Nanobody swaps against a Terrabacteria SET domain-containing protein

The surface this nanobody covers lies mostly on the helices and loops near the C-terminal end of the target, a SET domain-containing protein from the Terrabacteria group. It is a hydrophobic patch edged with polar and charged side chains, plus a short loop near the N-terminus. All structures and binding outcomes here come from computed predictions, not measurements.

Target sequence: MFAKDFITKGEVVFIKGGHILKRDQIYSSGTINSYFPIDDNYFLGAVQSYEEDDIKLFVNHSCNPNCGIRGEITFIAIRDIAVNEELTIDYAFVDNEDYSFNCSCGELLCRNVVTGFDWKRKDIQEKYFPYFAAYLQNKIIND

Starting nanobody: QVQLQESGGGLVQAGGSLRLSCAASGNIDSFKLMGWYRQAPGKEREFVAAITIRGRTFYADSVKGRFTISRDNAKNTVYLQMNSLKPEDTAVYYCASGFPLYWGQGTQVTVSS

Here is the predicted structure of the unmutated complex.
């Protein structure tokens, strides 16, 4: 996803859509290719295959992102974003799942391996609070 | 219901200091996270600092090392000590509680060059 216009820090970039699905429904819906967590057990995703293109709005990971999360589903600019700059988040802002991958974001401070539990890292919490999804913010402040 | 009352704003020269206060009343569960946001003319409201009930603090990069958030749990009051103020710090400063769920009325801080 790329910016069509200049975006000022703090502006709403987009709002994620989709149906609210329980964890056990994301396998039975037949639409497991893309879901967006809004809680430990609830996700936004497609119910019908024809919805996947509208709901399949994809934002790549960066260890130095230009977007953060407000609430559960609102993406906001955390710095000014130039025309044609790629929109990115840190997946630590949204994910609480057992996964890992080798990161190729190319940033100077890239953490090289991204996991679905990176939100637990104190250094990431302190650098990026309050740009975590609200369900993760609640976990961070109750720790 | 939560009520938040800010005080301590004003006019100050660049390099100066101010201390903001926010007195809170109401449901104690809403005070687990308290903090400050600010809004400059023509800009979006932005995060400044937050403090948890146990004293853990978070700061925006633009204020780290210059601003200090603290709280007095006995008085349900949160403070923002603002040092080395810059013209860019000019804004309405809002006290907030929750994630945030509740907002104060705001207090104007003006930093002259």
């Amino acid at each position: 996803m790329f910016a069509k216009d200049f975006i000022t820090k703090g502006e709403v970039v987009f709002i994620k859509g989709g149906h609210i699905l329980k964890r056990d429904q994301i396998y039975s819906s037949g639409t497991i290719n893309s879901y967006f967590p809004i809680d430990d057990n609830y996700f936004l995703g497609a119910v019908q295959s024809y919805e996947e293109d509208d709901i399949k709005l994809f934002v790549n990971h960066s260890c130095n992102p230009n977007c953060g999360i407000r609430g559960e589903i609102t993406f906001i600019a955390i710095r000014d974003i130039a025309v044609n700059e790629e929109l990115t988040i840190d997946y630590a802002f949204v994910d609480n799942e057992d996964y890992s991958f080798n990161c190729s974001c190319g940033e100077l401070l890239c953490r090289n391996v991204v996991t679905g539990f990176d939100w637990k890292r104190k250094d990431i919490q302190e650098k990026y609070f309050p740009y975590f999804a609200a369900y993760l913010q609640n976990k961070i402040i109750n720790d | 219901q939560v009520q938040l009352q800010e005080s301590g704003g004003g006019l100050v020269q660049a390099g100066g200091s101010l201390r903001l206060s926010c007195a809170a009343s109401g449901n104690i569960d809403s005070f687990k996270l308290m903090g400050w946001y600010r809004q400059a003319p023509g800009k979006e409201r932005e995060f400044v600092a937050a403090i948890t009930i146990r004293g853990r603090t978070f700061y925006a990069d633009s204020v780290k090392g210059r601003f200090t958030i603290s709280r007095d749990n006995a008085k349900n009051t949160v403070y923002l000590q603002m040092n080395s103020l810059k013209p860019e710090d000019t804004a309405v400063y809002y006290c907030a509680s929750g994630f945030p769920l509740y907002w104060g009325q705001g207090t104007q801080v003006t930093v002259s060059s």

Numbering is sequential along each chain, not an antibody scheme. In the starting model, binder L33, F47, T52, F58 and F99 cover the patch around target F129, P130, I140 and I141. Binder R56 reaches target Q125 and E126, while binder framework residues E44 and E46 meet the target's K9–E11 loop. Every swap is in the binder, and each variant is built on and compared with the current lead, initially the starting nanobody.

1. The change is R56K/F58L, and the predicted verdict is strongly destabilizing for binding. In CDR2, R56 hydrogen-bonds to target Q125 and forms a salt bridge with E126, despite the like charge of target K122 nearby. Binder F58 rests on target E126, F129 and I140. Lysine keeps the charge and leucine the hydrophobicity, yet the variant has no reliable pose, and neither swap can be blamed separately.

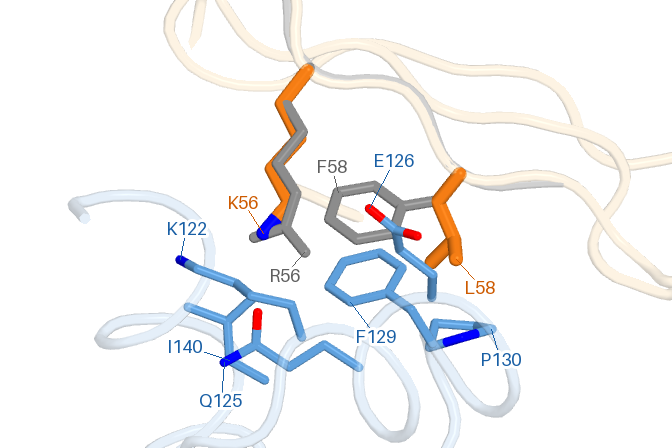
R56K/F58L laid onto the lead's pose near target Q125, E126, F129 and I140, with old side chains gray, new ones orange and target residues blue. These views use one predicted model apiece and draw its polar contacts as dashes; the description keeps to bonds found in a majority of the models.

2. The R56H variant's affinity for the target is estimated to be far lower than that of the current lead. No convincing complex emerges. Histidine is shorter than arginine and mostly uncharged, so it probably cannot maintain the links to target Q125 and E126.

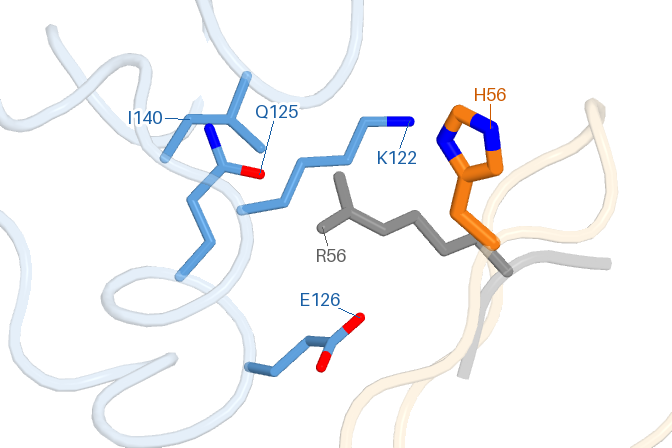
R56H with target K122, Q125, E126 and I140.

3. There is reason to expect that K32Y makes binding much weaker. In CDR1, K32 only grazes target I141 and N142, yet with tyrosine the binder's placement becomes uncertain. A rigid ring may fit poorly at this rim, but such slight contacts do not explain so large an effect.

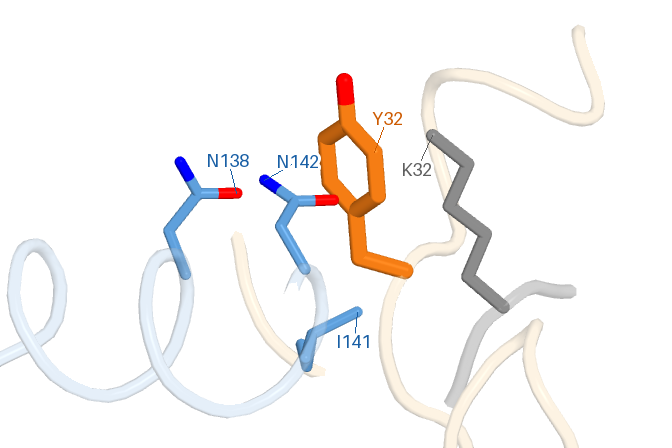
K32Y with target N138, I141 and N142.

4. The interaction made by the R56L/F99L variant is predicted to lose much of its strength against the current lead. The first swap removes the groups that bond to target Q125 and E126. The second, in CDR3, replaces a ring lying against target N138 and I141. The model settles on no clear pose, and this variant cannot separate the two effects.

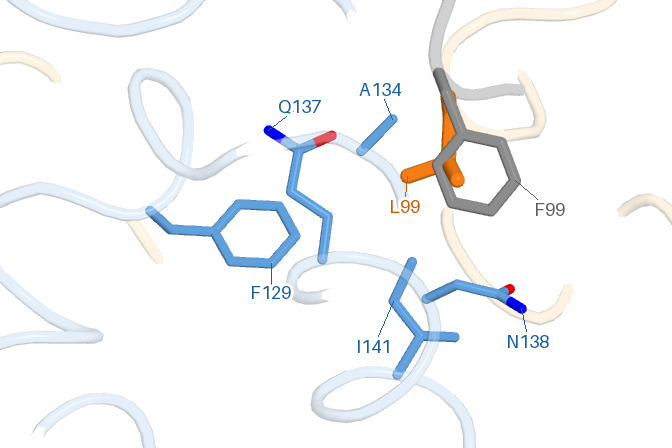
The F99L swap with target F129, A134, Q137, N138 and I141.

5. It would seem from the prediction that L33I/A50W leaves affinity far lower. Binder L33, in CDR1, sits against target F129 and I141, while A50, in CDR2, just brushes F129. Isoleucine branches closer to the backbone and tryptophan adds considerable bulk. Either could disturb the fit around target F129, and the variant has no dependable pose.

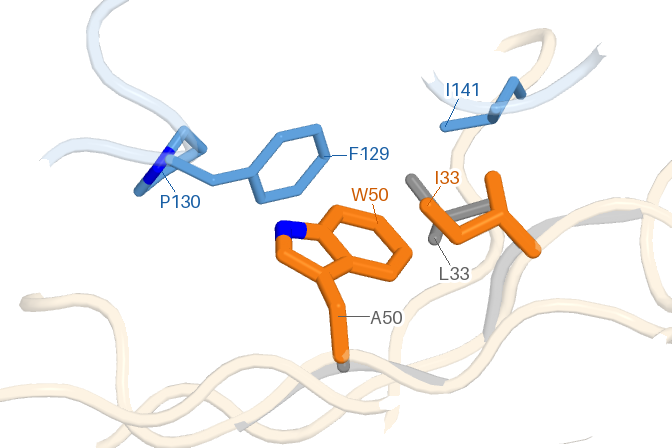
L33I/A50W laid onto the lead's pose, with target F129, P130 and I141.

6. As far as binding the target goes, F31L is predicted to be about neutral. Neither side chain at this CDR1 position makes lasting contact with the target, which may be why the swap is tolerated. Elsewhere, binder R56 and F58 gain packing against target Q125, and binder E44 loses touch with target E11. The swap is not carried forward.

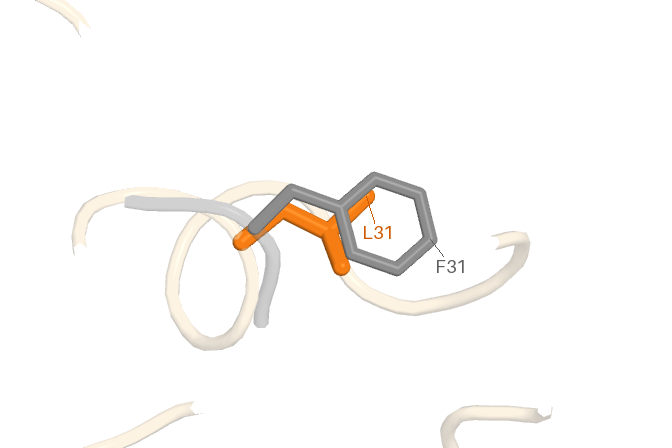
F31L, with no target residue close enough to be drawn.

7. The change is R56T, and the computed verdict is strongly destabilizing for binding. The binder no longer docks convincingly. Threonine can hydrogen-bond, but it is short and neutral. As with histidine, polarity alone seems a poor substitute for arginine's reach to target Q125 and its charge opposite E126.

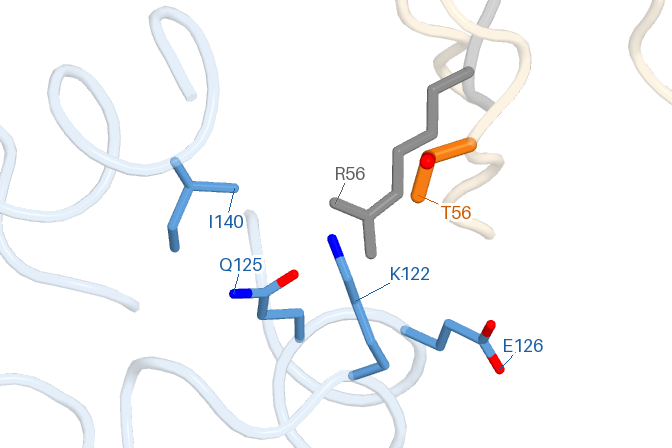
R56T with target K122, Q125, E126 and I140.

8. The F99L variant's affinity is estimated to be higher than that of the current lead. Where phenylalanine lies against target N138 and I141, leucine nestles against A134 and Q137 in the same helical stretch. The smaller, branched side chain may fit better beside the target's small alanine. This also points to R56L as the likely problem in variant 4. F99L becomes the current lead.

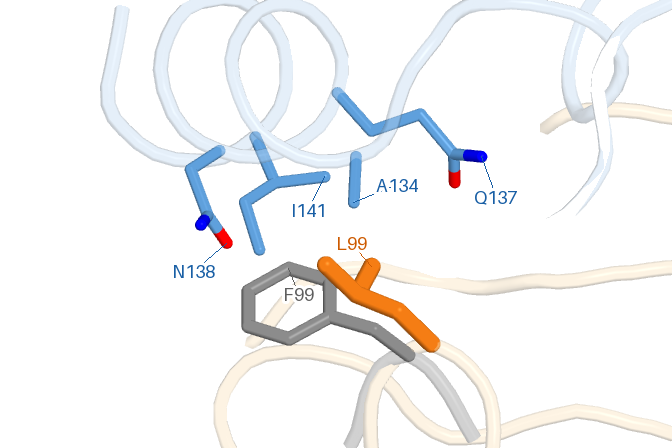
F99L with target A134, Q137, N138 and I141.

9. There is reason to expect that F58L makes binding much weaker. In the current lead, the F58 ring spans target Q125, E126, F129 and I140, whereas with leucine no trustworthy pose is found. Covering that span probably takes a broad, flat side chain. This swap could account for variant 1 by itself, so the effect of R56K remains unknown.

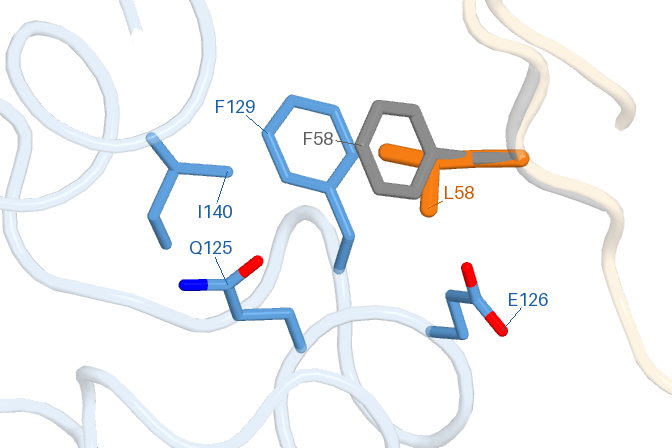
F58L laid onto the lead's pose, with target Q125, E126, F129 and I140.

10. The interaction made by the L33E variant is modelled as losing a great deal of strength against the current lead. Leucine offers target F129 and I141 a nonpolar partner, while the glutamate variant has no well-defined complex. Burying a carboxylate against those side chains would cost it its water without supplying a counter-charge.

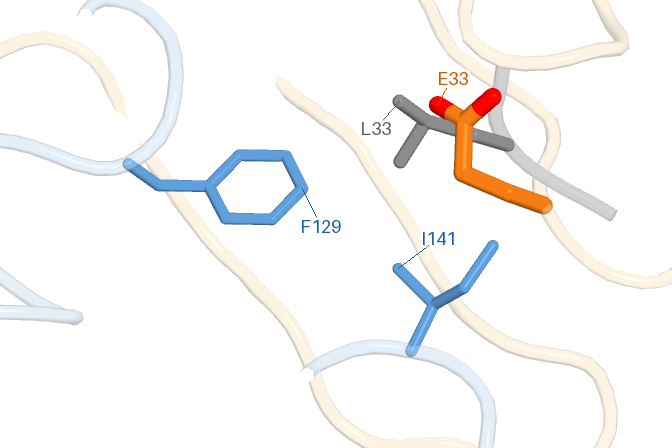
L33E with target F129 and I141.

11. It would seem that L99R leaves predicted affinity far lower. The snug contact of leucine with target A134 and Q137 gives way to an unresolved pose. Arginine is long and charged, and this spot appears to prefer a compact nonpolar group.

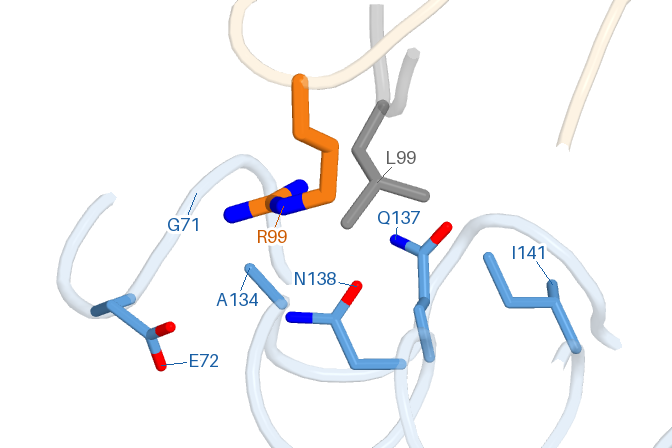
L99R laid onto the lead's pose, with target G71, E72, A134, Q137, N138 and I141.

12. As far as binding goes, R56L/F58I is expected to be highly detrimental. It removes both the polar bonds to target Q125 and E126 and the ring covering target F129 and I140, and the model cannot place the binder with confidence. The result agrees with the single swaps at these positions, though each one's share is unknown.

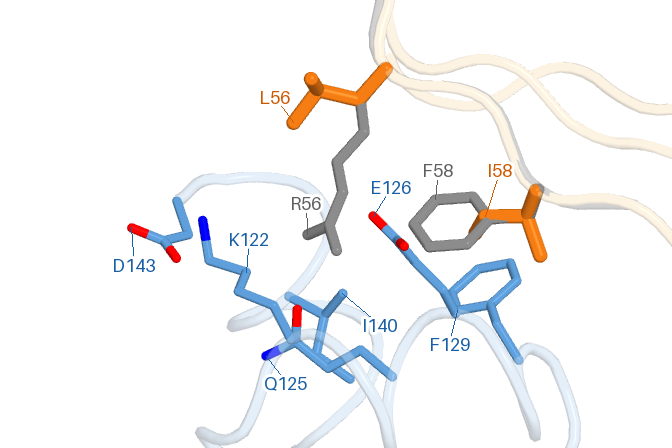
R56L/F58I laid onto the lead's pose, with target K122, Q125, E126, F129, I140 and D143.

13. The change is F58N, and the predicted verdict is strongly destabilizing for binding. No firm pose remains. A small polar amide is a poor match for target F129 and I140, and since nonpolar leucine also fares badly, the ring's size and shape likely matter as well as its hydrophobicity.

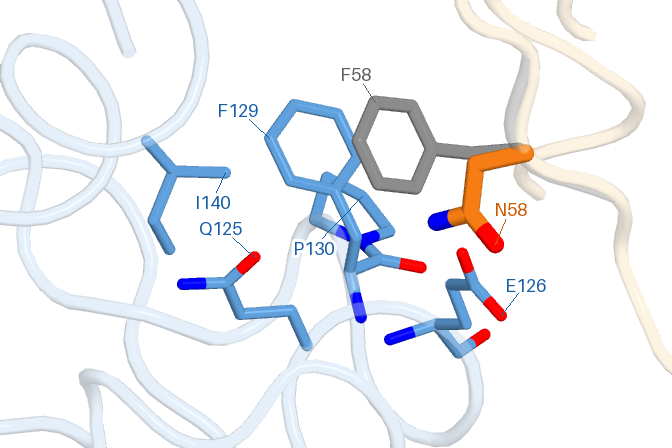
F58N laid onto the lead's pose, with target Q125, E126, F129, P130 and I140.

14. The R56S/L99I variant's affinity is estimated to be far below that of the current lead. Serine cannot form the salt bridge with target E126, and isoleucine reshapes the side chain facing target A134 and Q137. The docking is unreliable. Losing R56 may be enough to explain that, so isoleucine at binder position 99 cannot be judged separately.

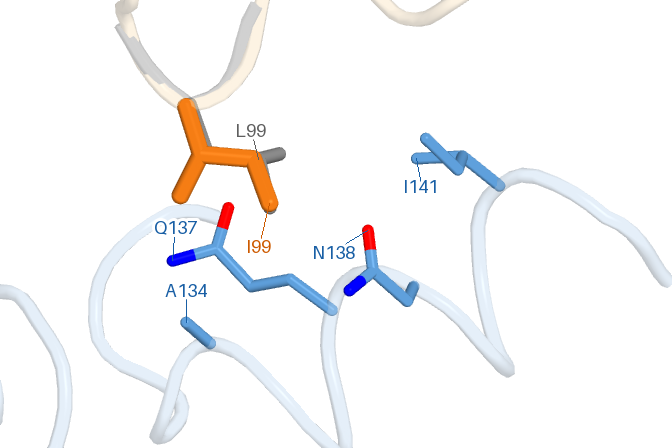
The L99I swap with target A134, Q137, N138 and I141.

15. There is reason to expect that I28E/P100A makes binding stronger. Neither position, in CDR1 and CDR3 respectively, holds a steady contact before or after, so the contacts do not explain the gain. Removing proline might relax the backbone next to binder L99, but neither swap is tested alone. Both join F99L in the current lead.

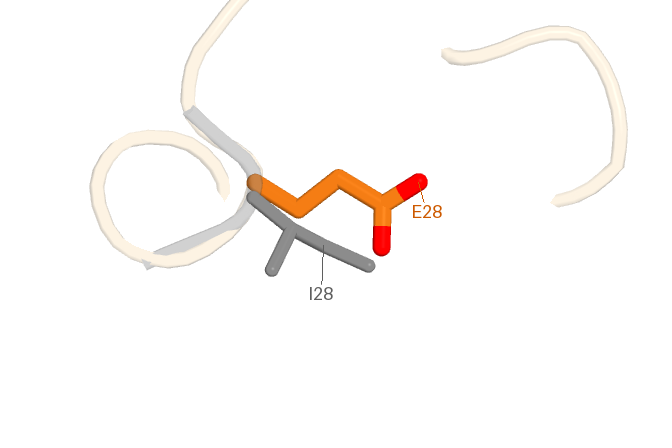
The I28E swap, with no target residue close enough to be drawn.

16. The interaction made by the L101E variant is predicted to gain strength over the current lead. Neither leucine nor glutamate at this CDR3 position touches the target consistently. Any benefit is presumably indirect, perhaps through the loop's shape or the binder's overall charge. L101E is carried forward.

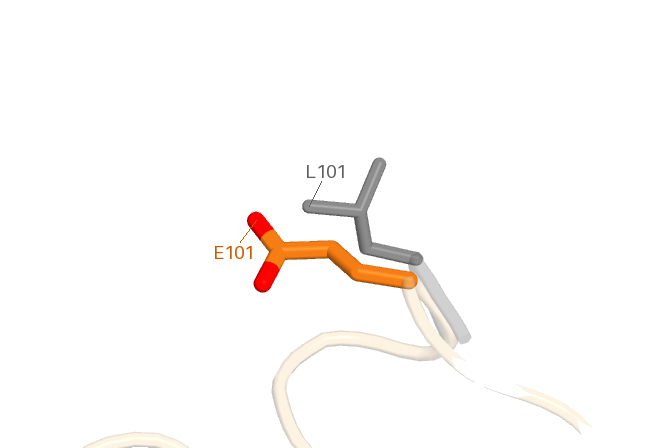
L101E, with no target residue close enough to be drawn.

17. It would seem that L33K leaves computed affinity far lower. Leucine's packing against target F129 and I141 is replaced by no credible arrangement. With glutamate faring just as poorly, this nonpolar patch appears to reject a charge of either sign.

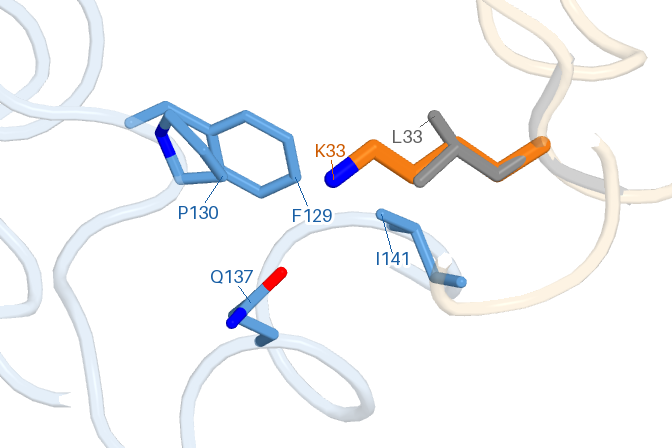
L33K laid onto the lead's pose, with target F129, P130, Q137 and I141.

The best design overall is variant 16, which carries I28E/F99L/P100A/L101E. It is predicted to bind far better than the starting nanobody, and its interface is modelled with confidence.

Final nanobody: QVQLQESGGGLVQAGGSLRLSCAASGNEDSFKLMGWYRQAPGKEREFVAAITIRGRTFYADSVKGRFTISRDNAKNTVYLQMNSLKPEDTAVYYCASGLAEYWGQGTQVTVSS

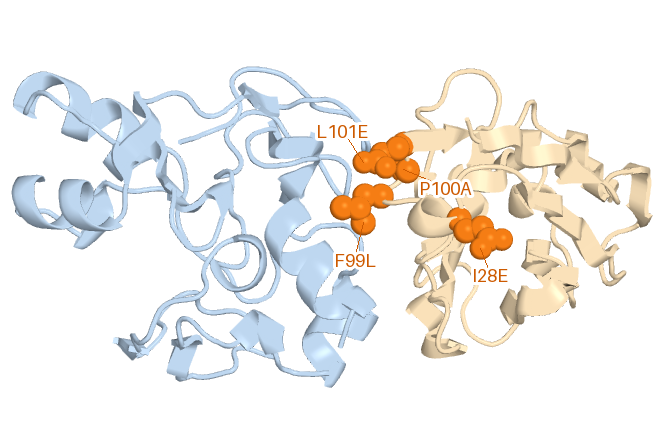
The final complex, with the target pale blue, the binder pale orange and the side chains that differ from the start as orange spheres.

For this target, the predictions favor nonpolar cover of the central patch with polar anchors at its edge. At binder position 33, they favor leucine against target F129 and I141. At 58, they favor a phenylalanine ring across target Q125, F129 and I140. At 56, they favor arginine, with the length and charge to hydrogen-bond to target Q125 and pair with E126. At 99, leucine against target A134 and Q137 is preferred to phenylalanine or arginine.

The final model also rests on contacts that no variant tests directly. Binder F47 lies on target F129 and P130, binder T52 on target I141, and binder E44 on target G10. Binder E46 and D61 form salt bridges with target K9 and K127, respectively.

The predictions argue against charge at binder position 33, arginine at 99, smaller side chains at 58, short or neutral ones at 56, and tyrosine at 32. They leave more freedom away from the contact surface, where I28E/P100A as a pair and L101E alone improve predicted binding for reasons the contacts do not reveal.